Engineer: The target is a TPM domain-containing protein from Bacteroidota, with this sequence: MLSKEQKNTIVKTIQQAESFTSGEIRVYLNRTGSDSPMEKATKTFERLGMTRTQERNGVLIYLCFSRHQIAILGDQGINEKVPAGFWDDIYLLLAEHFKKGDFTEGICKAVLKIGENLSIFYPHREDDVNELSNDVLEE

The starting nanobody, numbered sequentially along its chain, is: QVQLQESGGGLVQAGGSLRLSCAASGSSVENSLMTWYRQAPGKQREWVATMGWSGLTAYASSVEGRFTLSRDNAKNTVYLQMNSLKPEDTAVYYCNLYEGGKDYWGQGTQVTVSS

This is the structural model for those sequences.
Amino acid sequence: MLSKEQKNTIVKTIQQAESFTSGEIRVYLNRTGSDSPMEKATKTFERLGMTRTQERNGVLIYLCFSRHQIAILGDQGINEKVPAGFWDDIYLLLAEHFKKGDFTEGICKAVLKIGENLSIFYPHREDDVNELSNDVLEE
Amino acid sequence: QVQLQESGGGLVQAGGSLRLSCAASGSSVENSLMTWYRQAPGKQREWVATMGWSGLTAYASSVEGRFTLSRDNAKNTVYLQMNSLKPEDTAVYYCNLYEGGKDYWGQGTQVTVSS
């Protein structure tokens, strides 16, 4: 489990990445995991209202540390624009860091890479409004 | 052949400042994830800060607000400005370049903060 300070570091990194893009990035930490992690991530994406962005540009990183589960979900707008293999590259980055116990570092690097890619297609505008919460959700 | 050369370490009193440099050759800092780590005697290596290829940054909570990453693309160099230094910042600081699934490391530079 991540400490309060580790979660705060991830939140600040999300805010930094979102300063470069109109896309929204969320991290969801699930304590028990799921037999169907992608289905759980999809339901969580909808429950958090992440399909409600105007440009369909939300990204969710679903994690369960105890079961070694990683799921990465981009909304329709993003999936149409990212290069082939992009989500696989993020998955591998996270998995490699998690094997070493470098959870905060791995999540922050993943968030930065996602934000950099989103900024290409969804650059931040000075009048942008944050449409979703920036919090790391833990359940 | 990717090589990293760290510099700028030294002895400084608590409350002081240092700027570390990491000059890269054989790869571009603006196309890579650039990370600083540190390792104090008897402790595990600790992540300090990362700069992405667009210039976005992330900092460990222990240094946030005190340390600042920057880079000079013309010199192919990343800097770690360390302000308000504390004795617990004493460590060997290592620069890391990550590109194409491979990590490249510098030799490290010693930072010693006296009380």
């Amino acid at each position: 489990m991540l400490s309060k300070e580790q979660k705060n570091t991830i939140v600040k990194t999300i805010q930094q990445a979102e300063s470069f893009t109109s896309g929204e990035i969320r991290v969801y930490l699930n304590r028990t995991g799921s037999d169907s992690p992608m289905e759980k991530a999809t339901k969580t994406f909808e429950r958090l209202g992440m399909t409600r962005t105007q440009e369909r540009n939300g990204v969710l990183i679903y994690l369960c540390f105890s079961r070694h589960q990683i799921a990465i979900l981009g909304d329709q707008g993003i999936n149409e624009k990212v290069p082939a293999g992009f989500w696989d590259d993020i998955y591998l980055l996270l998995a490699e860091h998690f094997k070493k116990g470098d959870f905060t570092e791995g999540i922050c690097k993943a968030v930065l890479k996602i934000g950099e890619n989103l900024s290409i297609f969804y650059p931040h505008r000075e009048d942008d409004v944050n449409e979703l919460s920036n919090d790391v959700l833990e359940e | 052949q990717v090589q990293l050369q760290e510099s700028g370490g030294g002895l400084v009193q608590a409350g002081g400042s240092l700027r570390l440099s990491c000059a890269a050759s054989g790869s571009s800092v603006e196309n890579s994830l650039m990370t600083w780590y540190r390792q104090a005697p008897g402790k595990q290596r600790e992540w300090v800060a990362t700069m992405g290829w667009s210039g976005l940054t992330a900092y460990a909570s222990s240094v946030e607000g005190r340390f600042t990453l920057s880079r000079d693309n013309a010199k192919n160099t990343v800097y770690l400005q360390m302000n308000s230094l504390k004795p617990e910042d004493t460590a060997v600081y290592y620069c890391n370049l990550y590109e194409g699934g491979k990590d490249y490391w510098g030799q490290g530079t010693q930072v010693t903060v006296s009380s």

Analyst: All structures and binding effects here are computed estimates that would need confirming by experiment.

Engineer: The first mutant has serine in place of the nanobody's Leu33, leucine in place of Gly52 and lysine in place of Thr57. Which is predicted to bind more strongly, this or the starting baseline?

Analyst: The baseline. Leu33, in CDR1, rests against target Lys109, while Gly52 and Thr57, in CDR2, graze target Leu112. The mutant has no reliable pose. Lost packing or added bulk could be responsible, but the edits can't be separated.

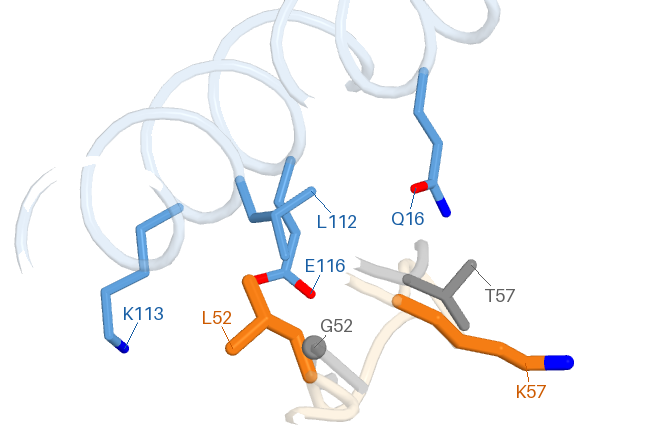
Leucine in place of Gly52 and lysine in place of Thr57 near target Gln16, Leu112 and Glu116, with old side chains gray, new ones orange and target residues blue. Throughout, dashed lines are the polar contacts of just the one model drawn; a bond that most other predictions lack is treated as absent in the text.

Engineer: Is proline in place of Leu33, with glycine in place of Ser54, a neutral change?

Analyst: No, it's predicted to be detrimental. Ser54, in CDR2, hydrogen-bonds to target Glu116 through both backbone and side chain. Glycine removes the hydroxyl and proline constrains the backbone, so either might explain why no dependable pose emerges.

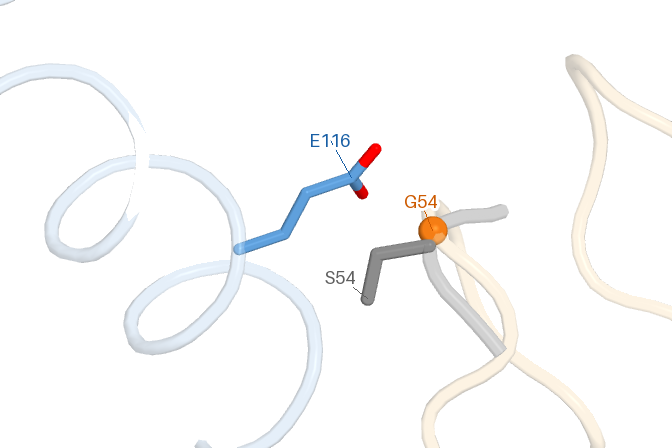
Glycine in place of Ser54, beside target Glu116.

Engineer: Do isoleucine in place of Val29, glutamine in place of Tyr98 and serine in place of Asp103 make a stronger binder or a weaker one?

Analyst: A weaker one, by prediction. Of these, only Tyr98, in CDR3, has a steady contact, with target Leu93. Losing its ring may cost hydrophobic packing, though the mutant's placement is too uncertain to tell.

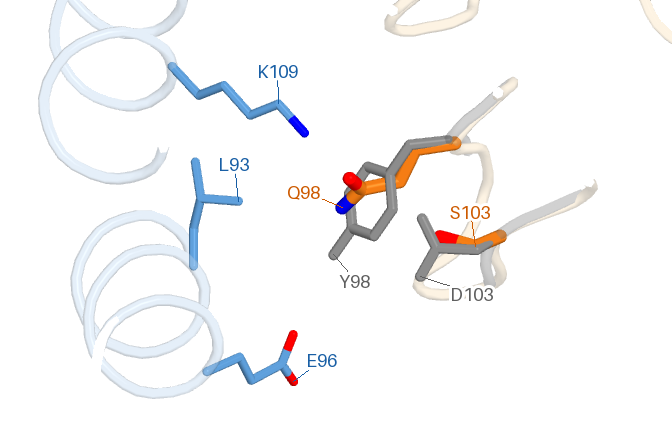
Glutamine in place of Tyr98 and serine in place of Asp103, laid onto the baseline pose with target Leu93, Glu96 and Lys109.

Engineer: Is it favourable or unfavourable to put glycine in place of Thr50, arginine in place of Gly52 and valine in place of Thr57?

Analyst: Unfavourable, as modelled. These CDR2 edits remove the Thr50 side chain that meets target Lys109 and add a long one near target Leu112. No clear binding arrangement results, and no single edit can be blamed.

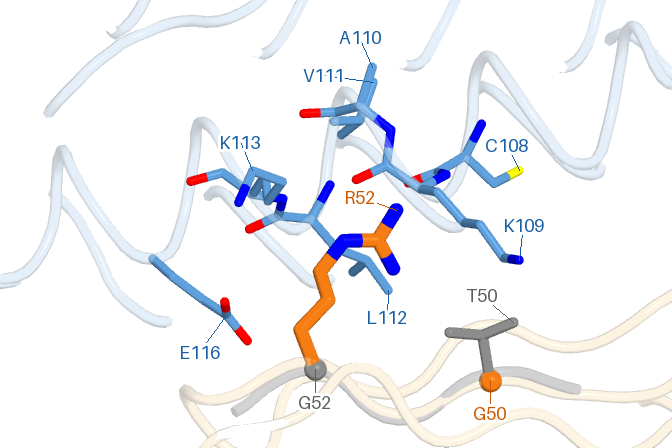
Arginine in place of Gly52 and glycine in place of Thr50, overlaid on the baseline pose near target Lys109, Leu112 and Glu116.

Engineer: How does arginine in place of Gly52, alone, rank against the baseline?

Analyst: The baseline is predicted to bind more strongly. Gly52 lies just against target Leu112 and Glu116. Arginine could in principle pair with that glutamate, but the mutant finds no convincing pose. I infer there is little room for a side chain.

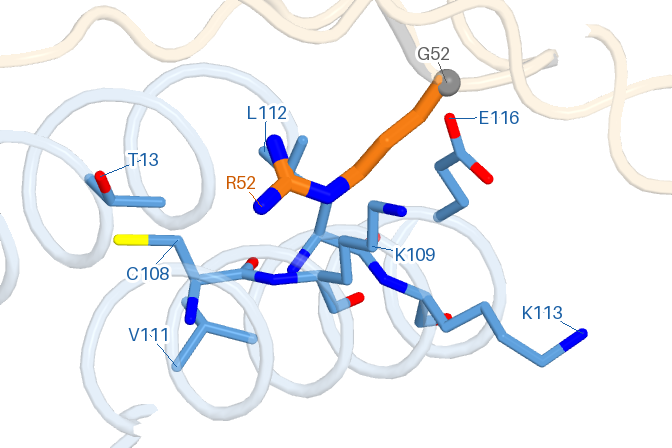
Arginine in place of Gly52, superimposed on the baseline pose near target Leu112, Lys113 and Glu116.

Engineer: Is proline in place of Thr57 neutral?

Analyst: No, the prediction is detrimental. Thr57 only brushes target Gln16 and Leu112, yet the pose becomes unreliable. Proline lacks a backbone amide hydrogen and restricts the chain, so the backbone may matter here.

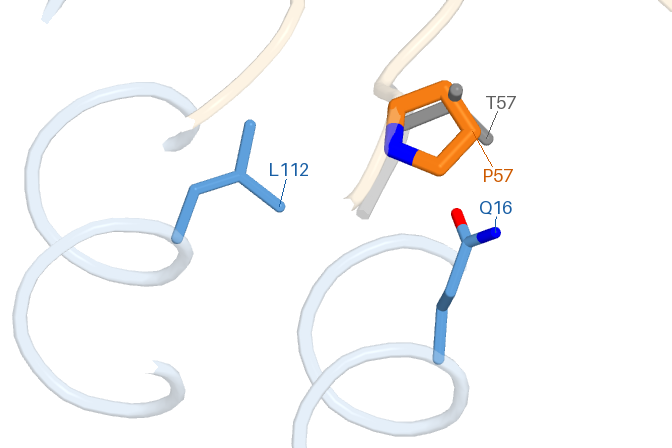
Proline in place of Thr57, near target Gln16 and Leu112.

Engineer: Does valine in place of Thr50 give a stronger or a weaker binder?

Analyst: A weaker one, as computed. Thr50 leans on target Lys109, and with valine the nanobody can't be placed with confidence. The two side chains have similar shapes, which suggests the hydroxyl matters, although it shows no hydrogen bond to the target.

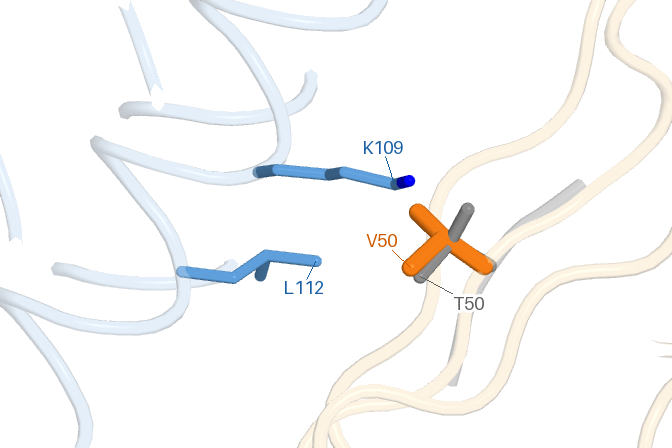
Valine in place of Thr50, near target Lys109 and Leu112.

Engineer: Is histidine in place of Leu33, with methionine in place of Leu56, favourable or unfavourable?

Analyst: Strongly favourable in the predictions, so this becomes the baseline. His33 trades leucine's contact with target Lys109 for target Lys113 and Glu116, hydrogen-bonding to the latter. Met56, in CDR2, keeps leucine's contacts with target Ala17, Phe20, Leu112 and Glu116, leaves Gln16 and reaches Gly115. Its flexible chain may fit this largely hydrophobic patch better, but the edits share the credit. The nanobody's Trp47 loses touch with target Thr9.

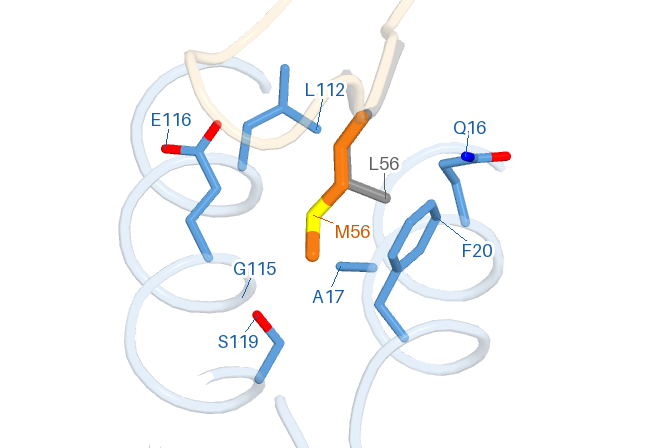
Methionine in place of Leu56, among target Ala17, Phe20, Leu112, Gly115 and Glu116.

Engineer: Rank tyrosine in place of Thr50, with arginine in place of Thr57, against this baseline.

Analyst: The baseline is expected to bind far more strongly. Thr50 now sits against target Lys109 and Leu112, and Thr57 skims target Gln16. Both replacements are much larger and the mutant has no trustworthy pose, so crowding is plausible.

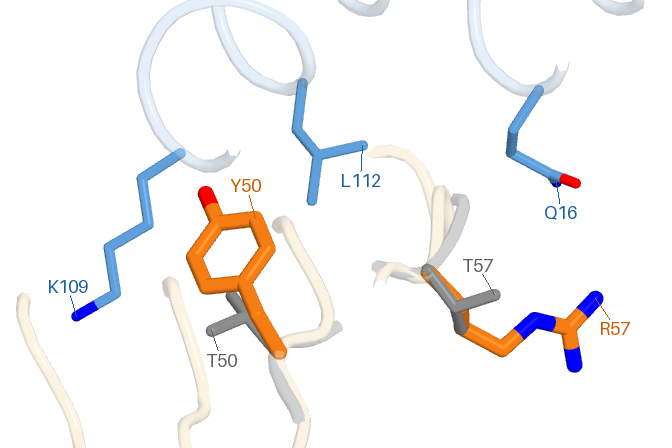
Tyrosine in place of Thr50 and arginine in place of Thr57, laid onto the baseline pose near target Gln16, Lys109 and Leu112.

Engineer: Is asparagine in place of Gly52 a neutral edit?

Analyst: No, it's predicted to be very detrimental. Even this modest, uncharged side chain near target Leu112 and Glu116 leaves the pose unresolved. The position probably needs glycine's small size or its backbone freedom.

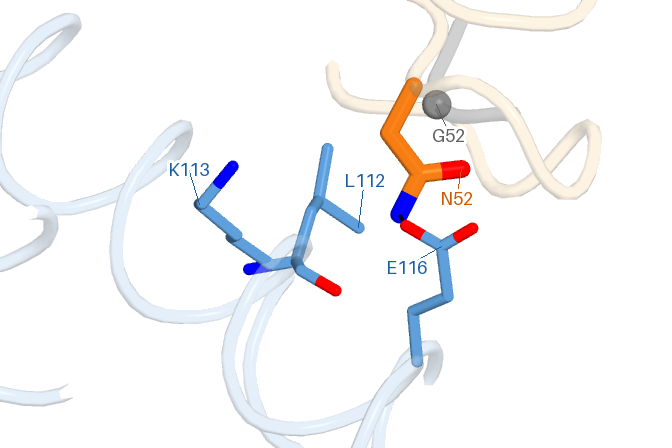
Asparagine in place of Gly52, near target Leu112, Lys113 and Glu116.

Engineer: With leucine back in place of Met56, is the mutant stronger or weaker?

Analyst: Much weaker, by prediction. Methionine's fit between target Ala17, Phe20 and Gly115 gives way to an uncertain pose. His33 is still present, so it can't deliver the earlier gain alone. An unbranched side chain seems to suit this patch.

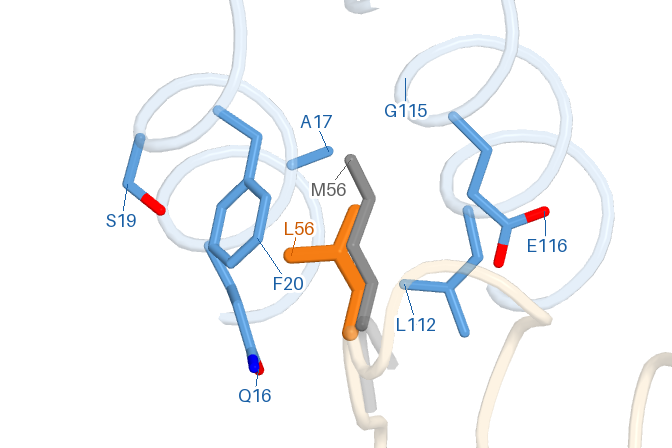
Leucine in place of Met56, near target Ala17, Phe20, Leu112 and Gly115.

Engineer: Is isoleucine in place of Thr35, with phenylalanine in place of Ser54, favourable or unfavourable?

Analyst: Very unfavourable, as modelled. Thr35, in CDR1, lightly touches target Lys109, and Ser54 hydrogen-bonds to target Glu116. Each edit swaps a small hydroxyl-bearing residue for a larger hydrophobic one, and either could account for the lack of a credible pose.

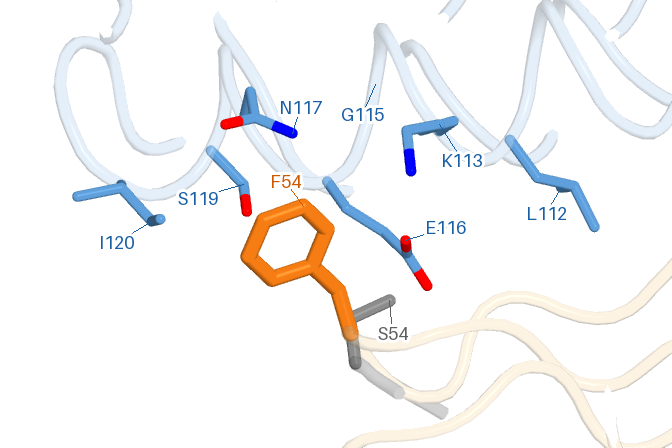
Phenylalanine in place of Ser54, overlaid on the baseline pose near target Glu116, Ser119 and Ile120.

Engineer: Which ranks higher, the baseline or leucine in place of Ser54?

Analyst: The baseline is predicted to bind more strongly. Leu54 still lies against target Glu116, but both the side-chain and backbone hydrogen bonds to it disappear. A new packing contact between the nanobody's Glu64 and target Lys12 apparently doesn't compensate.

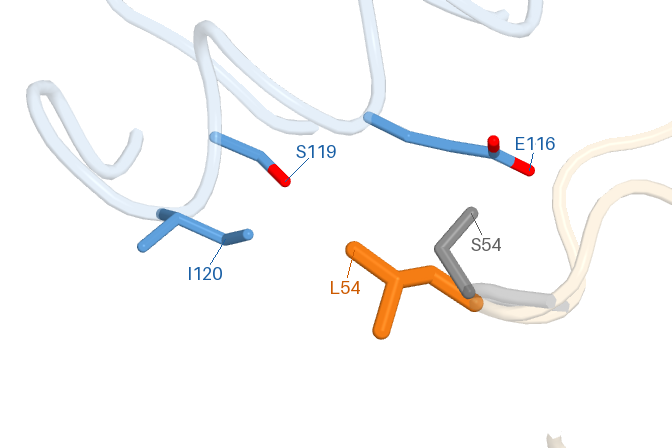
Leucine in place of Ser54, near target Glu116, Ser119 and Ile120.

Engineer: Is valine in place of Thr50, with histidine in place of Met56, neutral?

Analyst: No, it's computed to be very detrimental, with no settled pose. Valine at 50 has already fared poorly alone. Histidine also brings a rigid, polar ring to the patch around target Phe20 and Leu112, though its own effect isn't isolated.

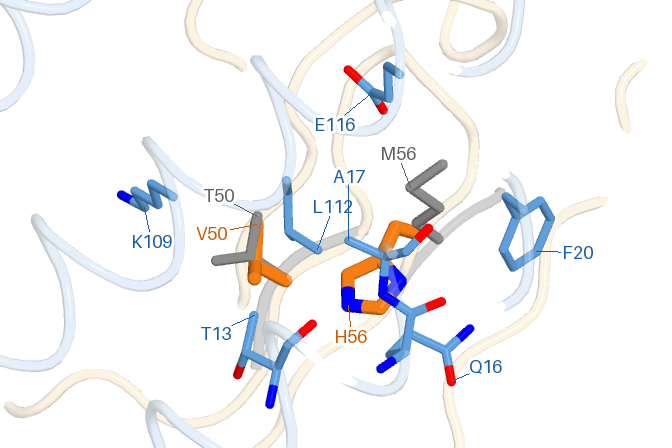
Histidine in place of Met56 and valine in place of Thr50, laid onto the baseline pose near target Phe20, Lys109 and Leu112.

Engineer: Take leucine in place of His33, valine in place of Ser54 and isoleucine in place of Thr57. Stronger or weaker?

Analyst: Stronger, by prediction, and all three carry into the new baseline. Leu33 gives up histidine's hydrogen bond to target Glu116 and lies along target Lys109 and Lys113, whose hydrocarbon stems suit leucine. Val54 loses serine's side-chain bond but, unlike leucine there, keeps the backbone bond to Glu116. Ile57 gains a backbone hydrogen bond to target Gln16.

Elsewhere in the nanobody, Gly55 gains a backbone bond to target Glu116, Trp47 regains target Thr9 and Glu64 presses against target Lys12, while Trp53 loses target Ile120. Valine and isoleucine branch close to the backbone and may steady CDR2, but no edit can be credited alone.

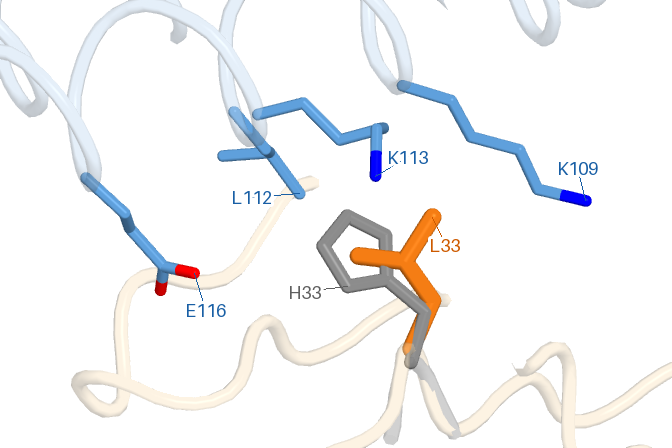
Leucine in place of His33, near target Lys109, Lys113 and Glu116.

Engineer: Is it favourable or unfavourable to have threonine in place of Gly52, glycine in place of Val54 and isoleucine in place of Met56?

Analyst: Highly unfavourable in the predictions. Val54 and Met56 both make backbone bonds to target Glu116 in the baseline, whereas the mutant has no well-defined pose. A side chain at 52, a looser backbone at 54 or branching at 56 could each contribute.

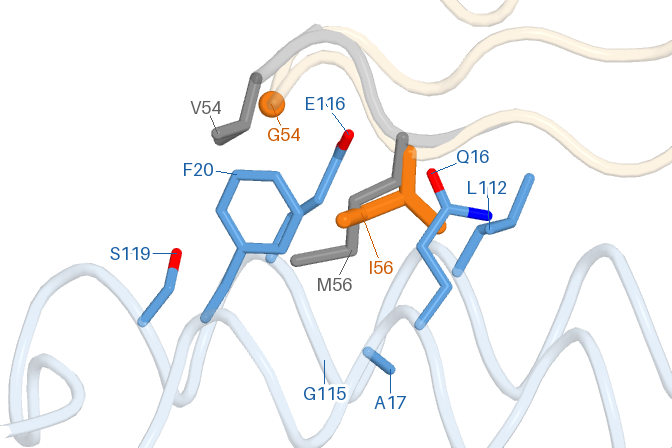
Isoleucine in place of Met56 and glycine in place of Val54, superimposed on the baseline pose near target Phe20, Gly115 and Glu116.

Engineer: How does tyrosine in place of Thr35, with histidine in place of Trp53, rank?

Analyst: The baseline is predicted to bind far more strongly. Thr35 meets target Lys109, while Trp53, in CDR2, covers target Lys113 and Glu116 and bonds to the latter through its backbone. Tyrosine may crowd its site and histidine offers less surface, but the pose is too doubtful to say which matters.

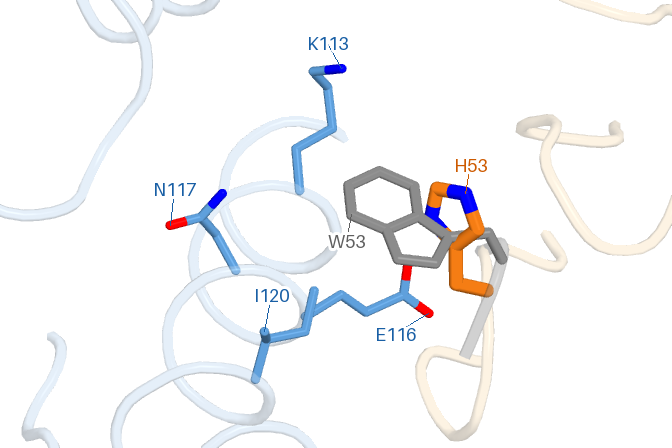
Histidine in place of Trp53, overlaid on the baseline pose near target Lys113, Glu116 and Ile120.

Engineer: Is isoleucine in place of Ser28 neutral?

Analyst: No, it's predicted to be highly beneficial, and it joins the baseline. Neither residue at this CDR1 position makes steady contact with the target. However, the nanobody's Asn31 gains a backbone hydrogen bond to target Lys113 and a hydrogen bond to target Asn117, and Val54 reaches target Ile120. I infer an indirect effect on the loop's shape.

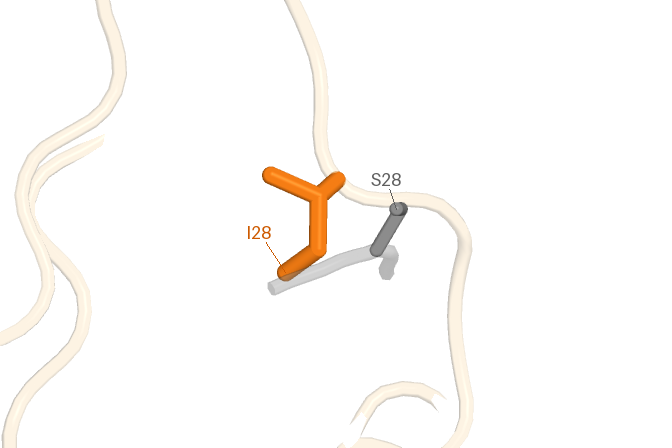
Isoleucine in place of Ser28, with no target residue close enough to be drawn.

Engineer: Which design is best overall?

Analyst: That last mutant, which is predicted to bind far better than the start and has a confidently modelled interface. It carries Ile28, Val54, Met56 and Ile57, with Leu33 restored: QVQLQESGGGLVQAGGSLRLSCAASGSIVENSLMTWYRQAPGKQREWVATMGWVGMIAYASSVEGRFTLSRDNAKNTVYLQMNSLKPEDTAVYYCNLYEGGKDYWGQGTQVTVSS

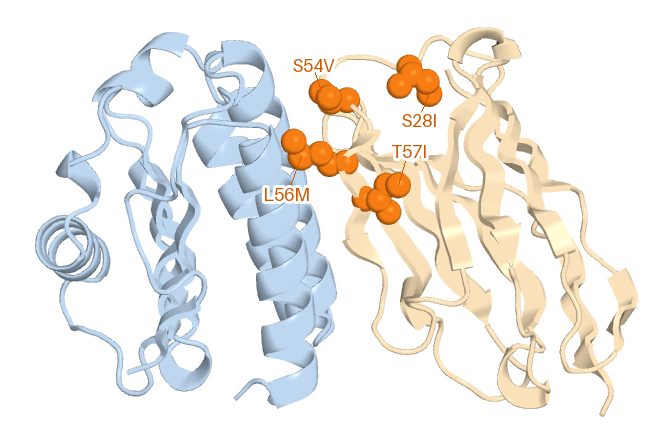
The whole final complex, with the target pale blue, the nanobody pale orange and side chains that differ from the start as orange spheres.

Engineer: What does this target want from a binder?

Analyst: The predictions favour a CDR2 lying against its helices, with backbone hydrogen bonds from positions 53 to 56 to target Glu116 and from 57 to target Gln16. They favour flexible, hydrophobic methionine at 56 against target Ala17, Phe20 and Gly115, glycine at 52 and threonine at 50. Val54 and Ile57 do well together with Leu33, which lies along target Lys109 and Lys113. Isoleucine at 28 seems to help Asn31 reach target Asn117.

The nanobody's framework contributes too, though these positions are never varied: Tyr37 hydrogen-bonds to target Glu105 and Lys109, Trp47 covers target Thr9 and Cys108, and Glu64 forms a salt bridge with target Lys12.

The predictions argue against side chains at 52, valine at 50, leucine at 54 or 56, and proline at 57. With less certainty, since those edits come in groups, they also discourage enlarging Thr35 or giving up the large rings of Trp53 and Tyr98.